# A minibinder against a stress-response A/B barrel protein

The target was a stress-response A/B barrel domain-containing protein from flowering plants (Mesangiospermae), possibly a single domain of it. Every structure and outcome here was computed, and none was measured.

Target sequence: MAVDWEADQTPDPIVLPPGSAVRVSFLKLKEGVGEDAKNEIYGVIKGIKESFGGIQQITSGENFSARAKGFSIASIAVFKSVKEMEEADSNEELVNLQKQKVKDYLDGVVVVDYVVPSLSSSSL

Starting 87-residue minibinder: SKRYRFRVEIDEEALARLLKAIKEEGLEDSEEAILEAIRLVAILAAQNMGLPPRYRLRLRVRVENKNNPDKFIKWRRNPFTVIIEEQ

A model of the two together, with the target as the first chain:
């Protein structure tokens, strides 16, 4: 059965070159977390690109999807490849920054990773 | 200037298997967020690559919550097929 879905506006331009990797993260805030904490989280996410050369694009903002049920922050990161995405996962500076400045505000995180196929791999 | 409509088709077998995996891992309270994140990935892929309606996406899903940090569902088939229609 097909379910039709319609976006009211064009999404921000995200570029997914062949062989790149994309990470979608939805963040659920603890009760009582206010706008100052949200702005701090946005600042941390924005700063990741400046600290880690393996990211091509990163953006974050309000998650307006009612179906996301309290996961009010969304982030999209495009890595040069799955190798750089895995390097980011083990980068002590990035991991510690998230632990120190983000995780204490959160009740939950959903992360979905997708690796963009390389060109013509299915034609051999 | 151009507007697009994203029409999402659901593979009912793939969805049922994903929902079963979510239930088996005890992640029902995050189910809708997981599905919505996967839908966003499907839309991004379709916008960038012109994926055919039945292209399989290989996904890794990670859920962290206060009771079970770092739970993983490794799942190889996206239940969502996105069709892009120019208006």
């Amino acid at each position: 059965m097909a379910v039709d879905w319609e976006a009211d506006q064009t999404p921000d331009p995200i570029v997914l070159p062949p062989g790149s990797a994309v990470r979608v993260s939805f963040l659920k805030l603890k009760e009582g977390v206010g706008e100052d904490a949200k702005n701090e989280i946005y600042g941390v996410i924005k700063g990741i690109k400046e600290s880690f050369g393996g990211i091509q694009q990163i953006t974050s903002g309000e998650n307006f999807s009612a179906r996301a049920k309290g996961f009010s922050i969304a982030s999209i990161a495009v890595f040069k490849s799955v190798k750089e995405m895995e390097e980011a996962d083990s980068n002590e500076e990035l991991v510690n920054l998230q632990k120190q400045k983000v995780k204490d505000y959160l009740d939950g995180v959903v992360v979905v990773d997708y690796v963009v196929p390389s060109l013509s791999s299915s034609s051999l | 200037s151009k507007r697009y409509r994203f029409r999402v088709e659901i593979d009912e077998e793939a969805l049922a298997r994903l929902l079963k995996a979510i239930k088996e891992e005890g992640l029902e309270d995050s189910e809708e967020a997981i599905l919505e994140a996967i839908r966003l990935v499907a839309i991004l892929a379709a916008q960038n690559m012109g994926l055919p309606p039945r292209y399989r996406l290989r996904l890794r899903v990670r859920v962290e919550n206060k009771n079970n940090p770092d739970k993983f569902i490794k799942w190889r088939r996206n239940p969502f097929t996105v069709i892009i229609e120019e208006q």

The binder's second helix lay across a hydrophobic target surface formed by Val24, Phe26, Val110, Val112 and Tyr114. Its first strand paired with the target's N-terminal strand at Val3, and its third strand ran alongside the target's Val109 to Asp113. This design was the first lead. All mutations below were in the binder.

## Variant 1

Against the starting design, Ser30Phe, Leu40Arg and Leu59Ile were predicted to give a better binder. On the second helix, Ser30 had only grazed target Phe71, whereas Phe30 rested against Phe71 and Gly108, plausibly burying more nonpolar surface. Arg40 kept the leucine's contacts with target Val24 and Phe26 and added a hydrogen bond to Asn63. Loop residue Ile59 still met target Val112 and Tyr114. The three were carried forward together as the current lead.

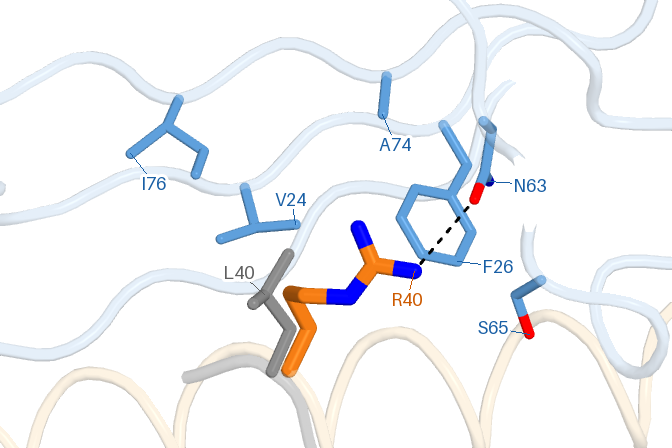
Leu40Arg near target Val24, Phe26 and Asn63, with the old side chain gray, the new one orange and target residues blue. Dashes in these pictures mark polar contacts in a single prediction; some don't hold up in repeat predictions, and the text doesn't count them.

## Variant 2

Introducing Glu32Val and Ile34Phe sharply lowered predicted affinity. On the second helix, Val32 traded target Lys69 for Arg67, and Phe34 largely lost the isoleucine's contact with target Val110. The ring may have fitted poorly where a branched aliphatic side chain had sat. Neither mutation was kept.

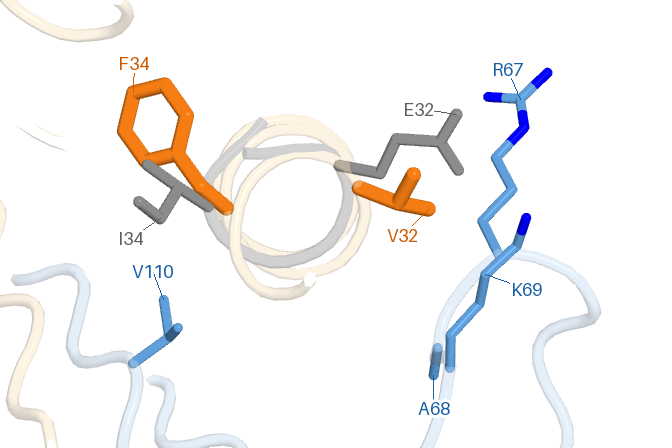
Glu32Val and Ile34Phe with target Arg67, Lys69 and Val110.

## Variant 3

The variant with Arg7Trp, Arg40Ile, Lys66Tyr and Gln87His was expected to bind about as well as the current lead. Loop residue Tyr66 removed a positive charge near target Lys103 and spread over Lys103, Gly108 and Val109. However, Ile40 lost target Phe26 and Asn63, and terminal His87 lost a hydrogen bond to target Asp4. Trp7, in the first strand, stayed against target Ala2. Gains and losses may have cancelled, and the lead stood.

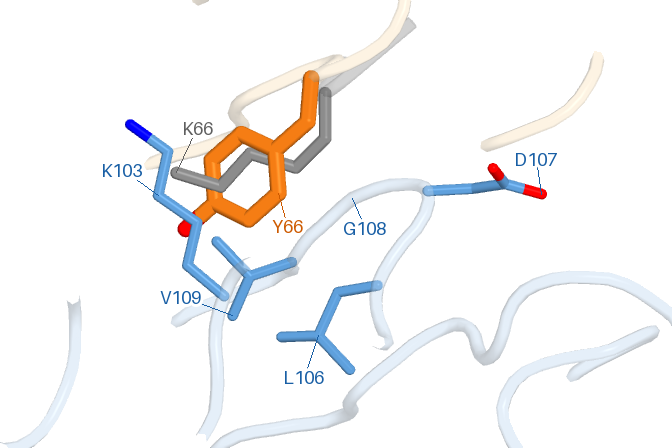
Lys66Tyr beside target Lys103, Leu106, Asp107 and Val109.

## Variant 4

Together, Glu32Arg, Leu35Gly and Arg60His greatly weakened the modelled interaction. In the third strand, Arg60 had formed salt bridges with target Glu86 and Asp113 and a backbone hydrogen bond with Asp113. The shorter, mostly neutral histidine kept none of these. Arg32 and Gly35 lost target Lys69 and Met1 respectively, and glycine may also have loosened their helix. The binder shifted on the target, and the variant was dropped.

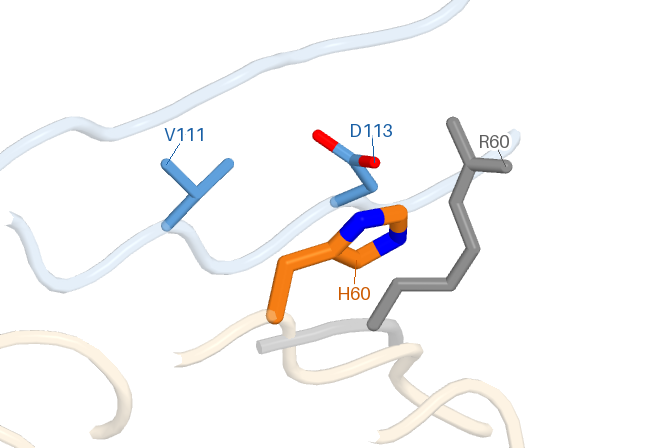
Arg60His near target Val111 and Asp113, with the old binder laid onto the new pose.

## Variant 5

With Ala33Ile, Arg58Met and Val63Trp, predicted binding was poorer. Helical Ile33 added target Phe26 and Val110 to the alanine's Ala68 and Phe71, but both Ile34 and the third strand's Trp63 lost their hold on Val110. The added bulk probably crowded this patch, despite a new backbone hydrogen bond from loop residue Met58 to target Asp113. The lead was retained.

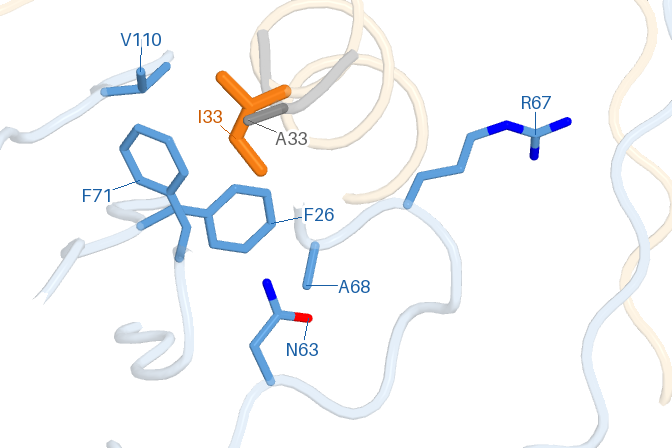
Ala33Ile among target Phe26, Ala68, Phe71 and Val110.

## Variant 6

Relative to the current lead, Ile22Leu, Tyr55Phe, Glu64Gln and Phe72Trp were predicted to improve binding. Loop residue Phe72 had made no lasting contact, but the larger Trp72 reached target Val111 and Val109, a plausible hydrophobic gain. Gln64 preserved the third strand's backbone bond to target Val109, while positions 22 and 55 stayed clear of the target. No mutation was tested alone, and all four entered the new lead.

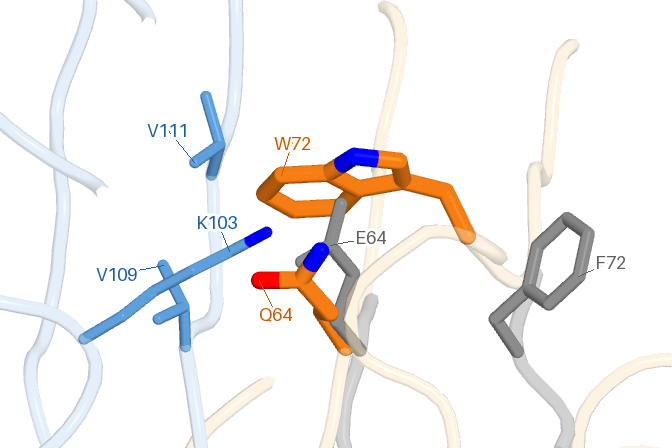
Glu64Gln and Phe72Trp near target Lys103, Val109 and Val111.

## Variant 7

Introducing Glu9Asn, Arg39Leu and Arg58Met left predicted affinity about the same. Helical Leu39 kept the contact with target Trp5 and removed a positive charge near target Arg67, to no evident benefit. Positions 9 and 58 remained at the fringe of the interface. The lead was unchanged.

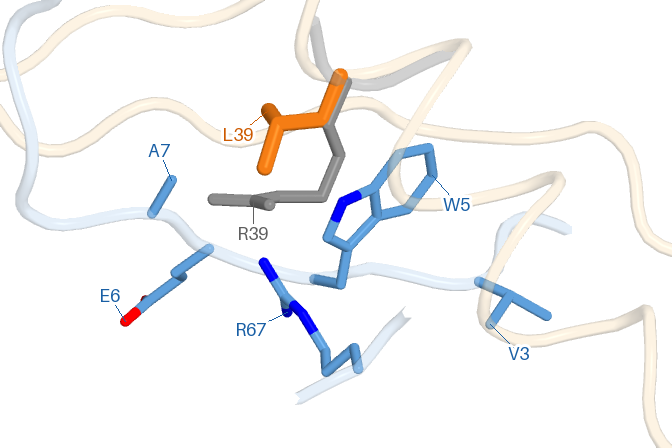
Arg39Leu near target Trp5 and Arg67.

## Variant 8

The Glu32Arg and Arg40Gln variant was computed to bind much like the current lead. Arg32 leaned against target Arg67, while Gln40 lost target Val24 and Asn63 and only brushed Phe26. Arg40's hydrogen bond therefore seemed dispensable, and Glu32Arg was unlikely to explain variant 4 by itself. Neither mutation was adopted.

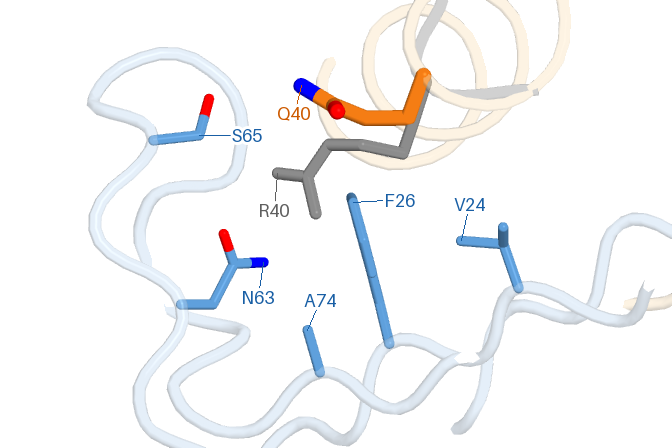
Arg40Gln near target Val24, Phe26 and Asn63.

## Variant 9

The combination of Glu12Val, Glu36Pro, Arg39Tyr and Ala42Gly severely weakened the predicted interaction. Pro36 gave up the glutamate's hydrogen bond to target Ser65 and its contact with Arg67. Gly42 lost target Trp5, and Val12, on the first helix, lost Met1, although Tyr39 gained target Met1 and Val3. Proline and glycine both disfavor helices and may have destabilized the main binding helix. The set was discarded.

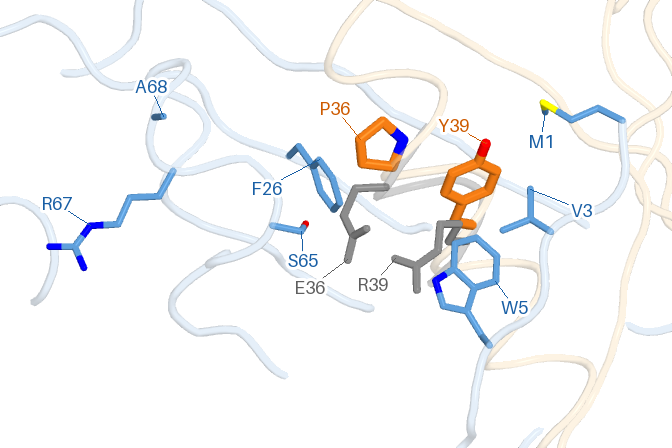
Arg39Tyr and Glu36Pro with target Met1, Val3, Trp5, Phe26 and Ser65.

## Variant 10

With Leu57Gly and Arg62Val, binding was expected to be far poorer. Gly57, in the second strand, had no side chain to cover target Tyr114. Val62 kept the third strand's backbone bond to target Val111 but lost the packing there and the salt bridge to Asp89. Either loss could have mattered, and the lead stayed.

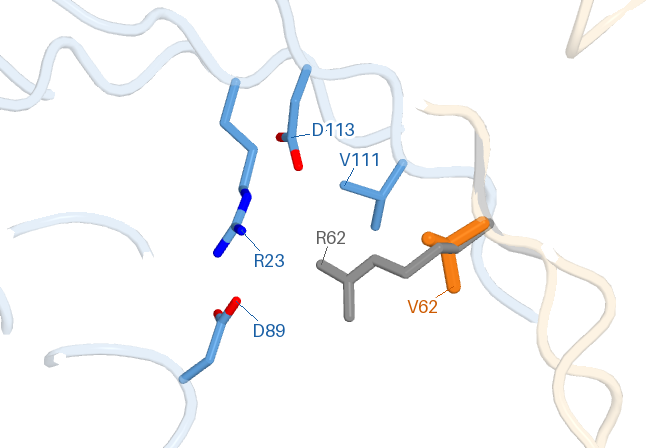
Arg62Val near target Arg23, Asp89 and Val111.

## Variant 11

Against the current lead, Arg3Gln, Ile34Val, Arg58Tyr and Lys66Trp were predicted to make a poorer binder. Neutral Gln3 lost the first strand's salt bridges to target Glu6 and Asp8. Trp66 lost one to target Asp107, though it gained Leu106 and Gly108. Val34 still met target Val110, and Tyr58 remained peripheral. Lost charge pairing was a plausible cause, and nothing was kept.

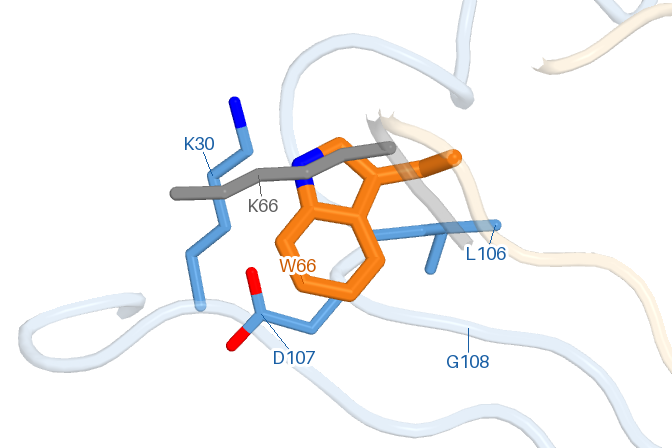
Lys66Trp beside target Leu106, Asp107 and Gly108.

## Variant 12

Introducing Phe30Tyr, Glu32Gln and Lys66Tyr roughly preserved predicted affinity. Tyr30 kept target Lys28 and Phe71 but not Gly108, and Gln32 touched target Arg67. Tyr66 exchanged the salt bridge to target Asp107 for broad packing from Lys103 to Val109, again with no net gain for the variant. The lead stood.

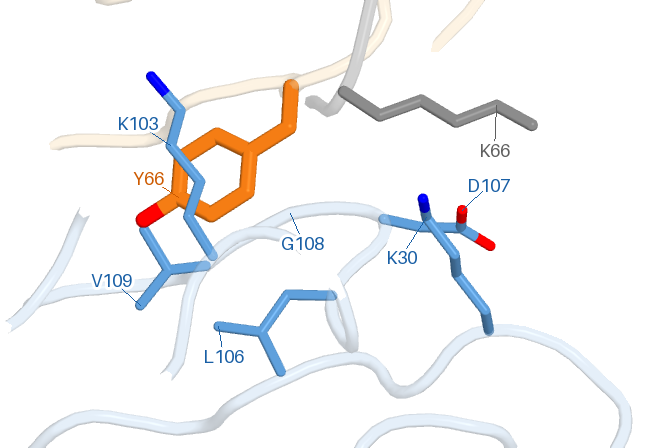
Lys66Tyr beside target Lys103, Leu106, Asp107 and Val109.

## Variant 13

The Glu12Leu and Val61Glu variant was modelled as binding far worse. Val61, in the third strand, had sat against target Val112. Glutamate lost that contact, probably because a carboxylate is costly to bury on a hydrophobic surface. Leu12 also drew away from target Met1. Both mutations were dropped.

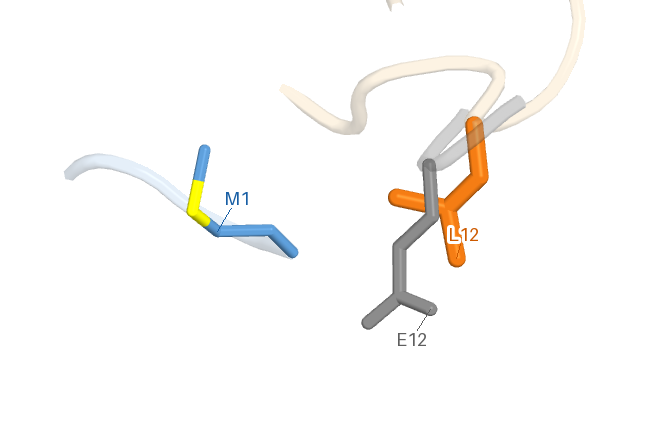
Glu12Leu near target Met1.

## Variant 14

Together, Phe6Leu and Leu35Phe strengthened the predicted interaction. Phe6 had paired its backbone with target Trp5, whereas Leu6 paired with Val3 and nestled against Val3 and Trp5. The first strand had changed register, with binder Tyr4 now bonded to target Trp5 and binder Lys2 to target Ala7. Helical Phe35 reached target Met1, which Leu35 had not steadily touched in the current lead. Either change may have helped, and this variant became the lead.

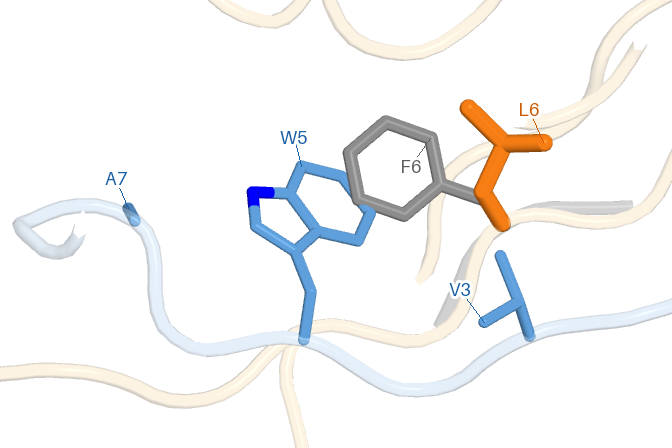
Phe6Leu with target Val3, Trp5 and Ala7.

## Variant 15

With Arg62Phe and Lys66Gly, predicted binding was weaker. Phe62 still covered target Val111 but could not form the salt bridge to Asp89. Gly66 kept its backbone bond to target Asp107 but lost the packing against Leu106 and Asp107. The first strand's register also slipped. As in variant 10, a hydrophobic residue seemed a poor substitute for Arg62, and the lead was retained.

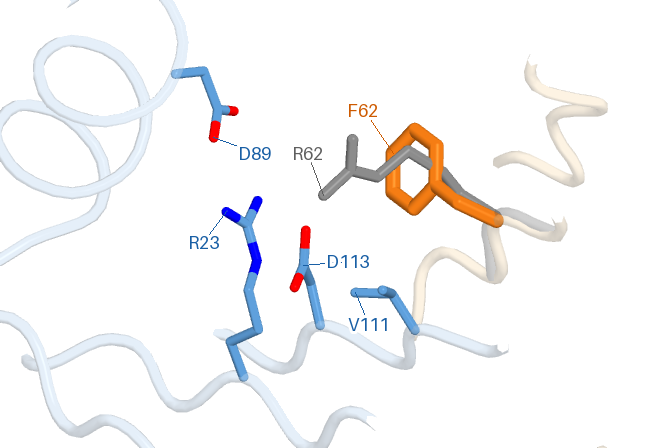
Arg62Phe near target Arg23, Asp89 and Val111.

## Variant 16

Relative to the current lead, Ala33Phe and Leu44Phe were predicted to reduce binding. Both helical positions gained contacts: Phe33 added target Phe26 and Val110, and Phe44 added target Ile14 alongside Ile76. Yet the first strand lost backbone bonds to target Trp5 and Ala7. As with Ile33, extra bulk may have kept the helix from seating well. Neither mutation was kept.

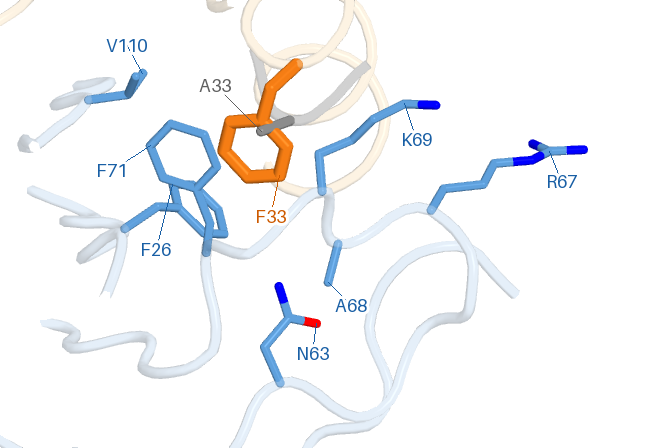
Ala33Phe among target Phe26, Ala68, Phe71 and Val110.

## Variant 17

Introducing Leu6Ile, Glu36Phe and Val63Met lowered predicted affinity. Phe36 touched the same target residues as the glutamate but could not hydrogen-bond to Ser65. Ile6 paired with target Trp5 instead of Val3, returning to the earlier register, while Met63 still met target Val110. The lost hydrogen bond or the altered pairing may have been responsible. The lead stayed.

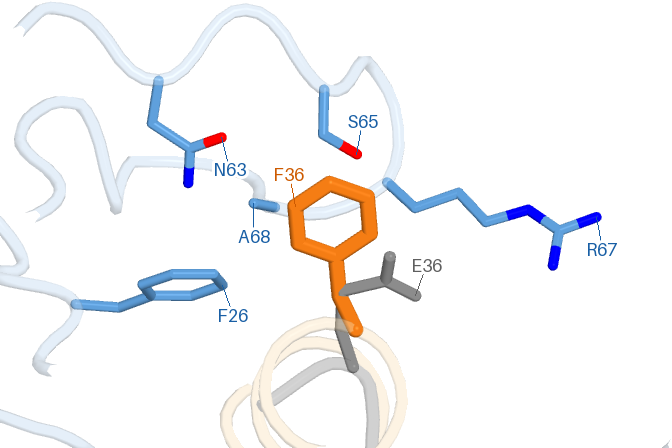
Glu36Phe near target Phe26, Ser65 and Ala68.

## Variant 18

The variant with Lys2Arg, Val41Ala, Ile43Lys and Arg58Thr was expected to bind about as well as the current lead. On the second helix, Ala41 lost target Val24 but gained a hydrogen bond to Tyr114 through its backbone, and Lys43 kept target Trp5 but not Val3. Arg2 lost the backbone bond to target Ala7, and Thr58 stayed peripheral. The first strand slipped here too, so register alone did not explain the outcomes. The variant was not adopted.

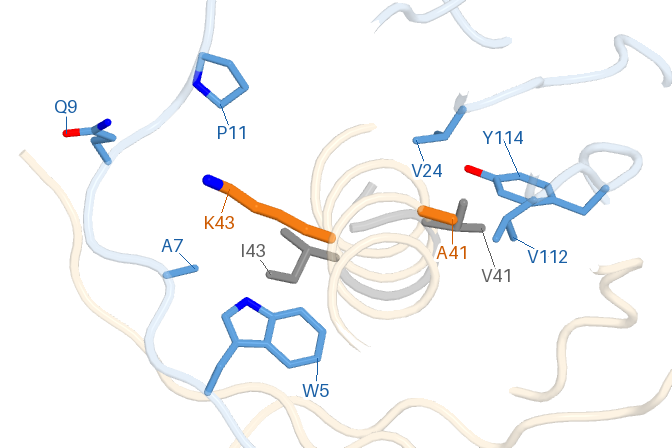
Val41Ala and Ile43Lys with target Trp5, Val24, Val112 and Tyr114.

## The final design

Variant 14 was the best design overall, with a confidently modelled interface and far better predicted binding than the start. It carried Phe6Leu, Ile22Leu, Ser30Phe, Leu35Phe, Leu40Arg, Tyr55Phe, Leu59Ile, Glu64Gln and Phe72Trp.

Final sequence: SKRYRLRVEIDEEALARLLKALKEEGLEDFEEAIFEAIRRVAILAAQNMGLPPRFRLRIRVRVQNKNNPDKWIKWRRNPFTVIIEEQ

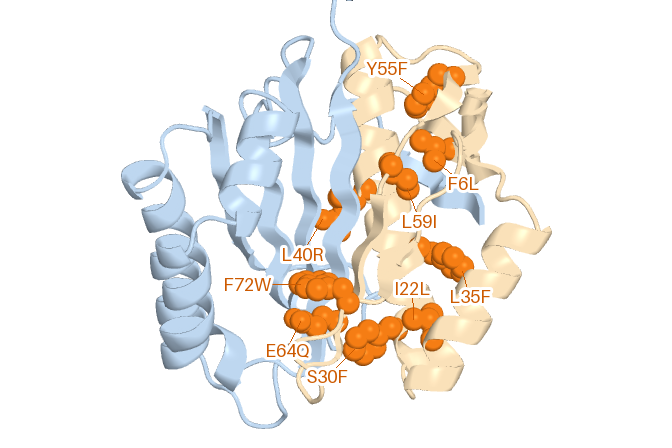
The final complex, with the target pale blue, the binder pale orange and side chains that differ from the start as orange spheres.

## What the target wants from a binder

Because mutations came in groups, each preference is an inference. The predictions favored a binder that paired strands with the target's N-terminus and its Val109 to Asp113 stretch, with an intact helix over the hydrophobic surface. That core suited a small Ala33 and aliphatic residues at binder positions 34, 57, 59, 61 and 63, facing target Val110, Val112 and Tyr114.

At the rim, the predictions favored aromatics at binder positions 30, 35 and 72, against target Phe71, Met1 and Val109/Val111 respectively, along with Leu6 beside target Val3 and Trp5. They also favored binder Arg3, Arg60 and Arg62 opposite target carboxylates, and Glu36 bonded to target Ser65. Positions 32, 40 and 58 appeared tolerant.

The predictions disfavored extra bulk at 33, 34 or 63, a charge at 61, glycine at 57, and proline or glycine within the binding helix.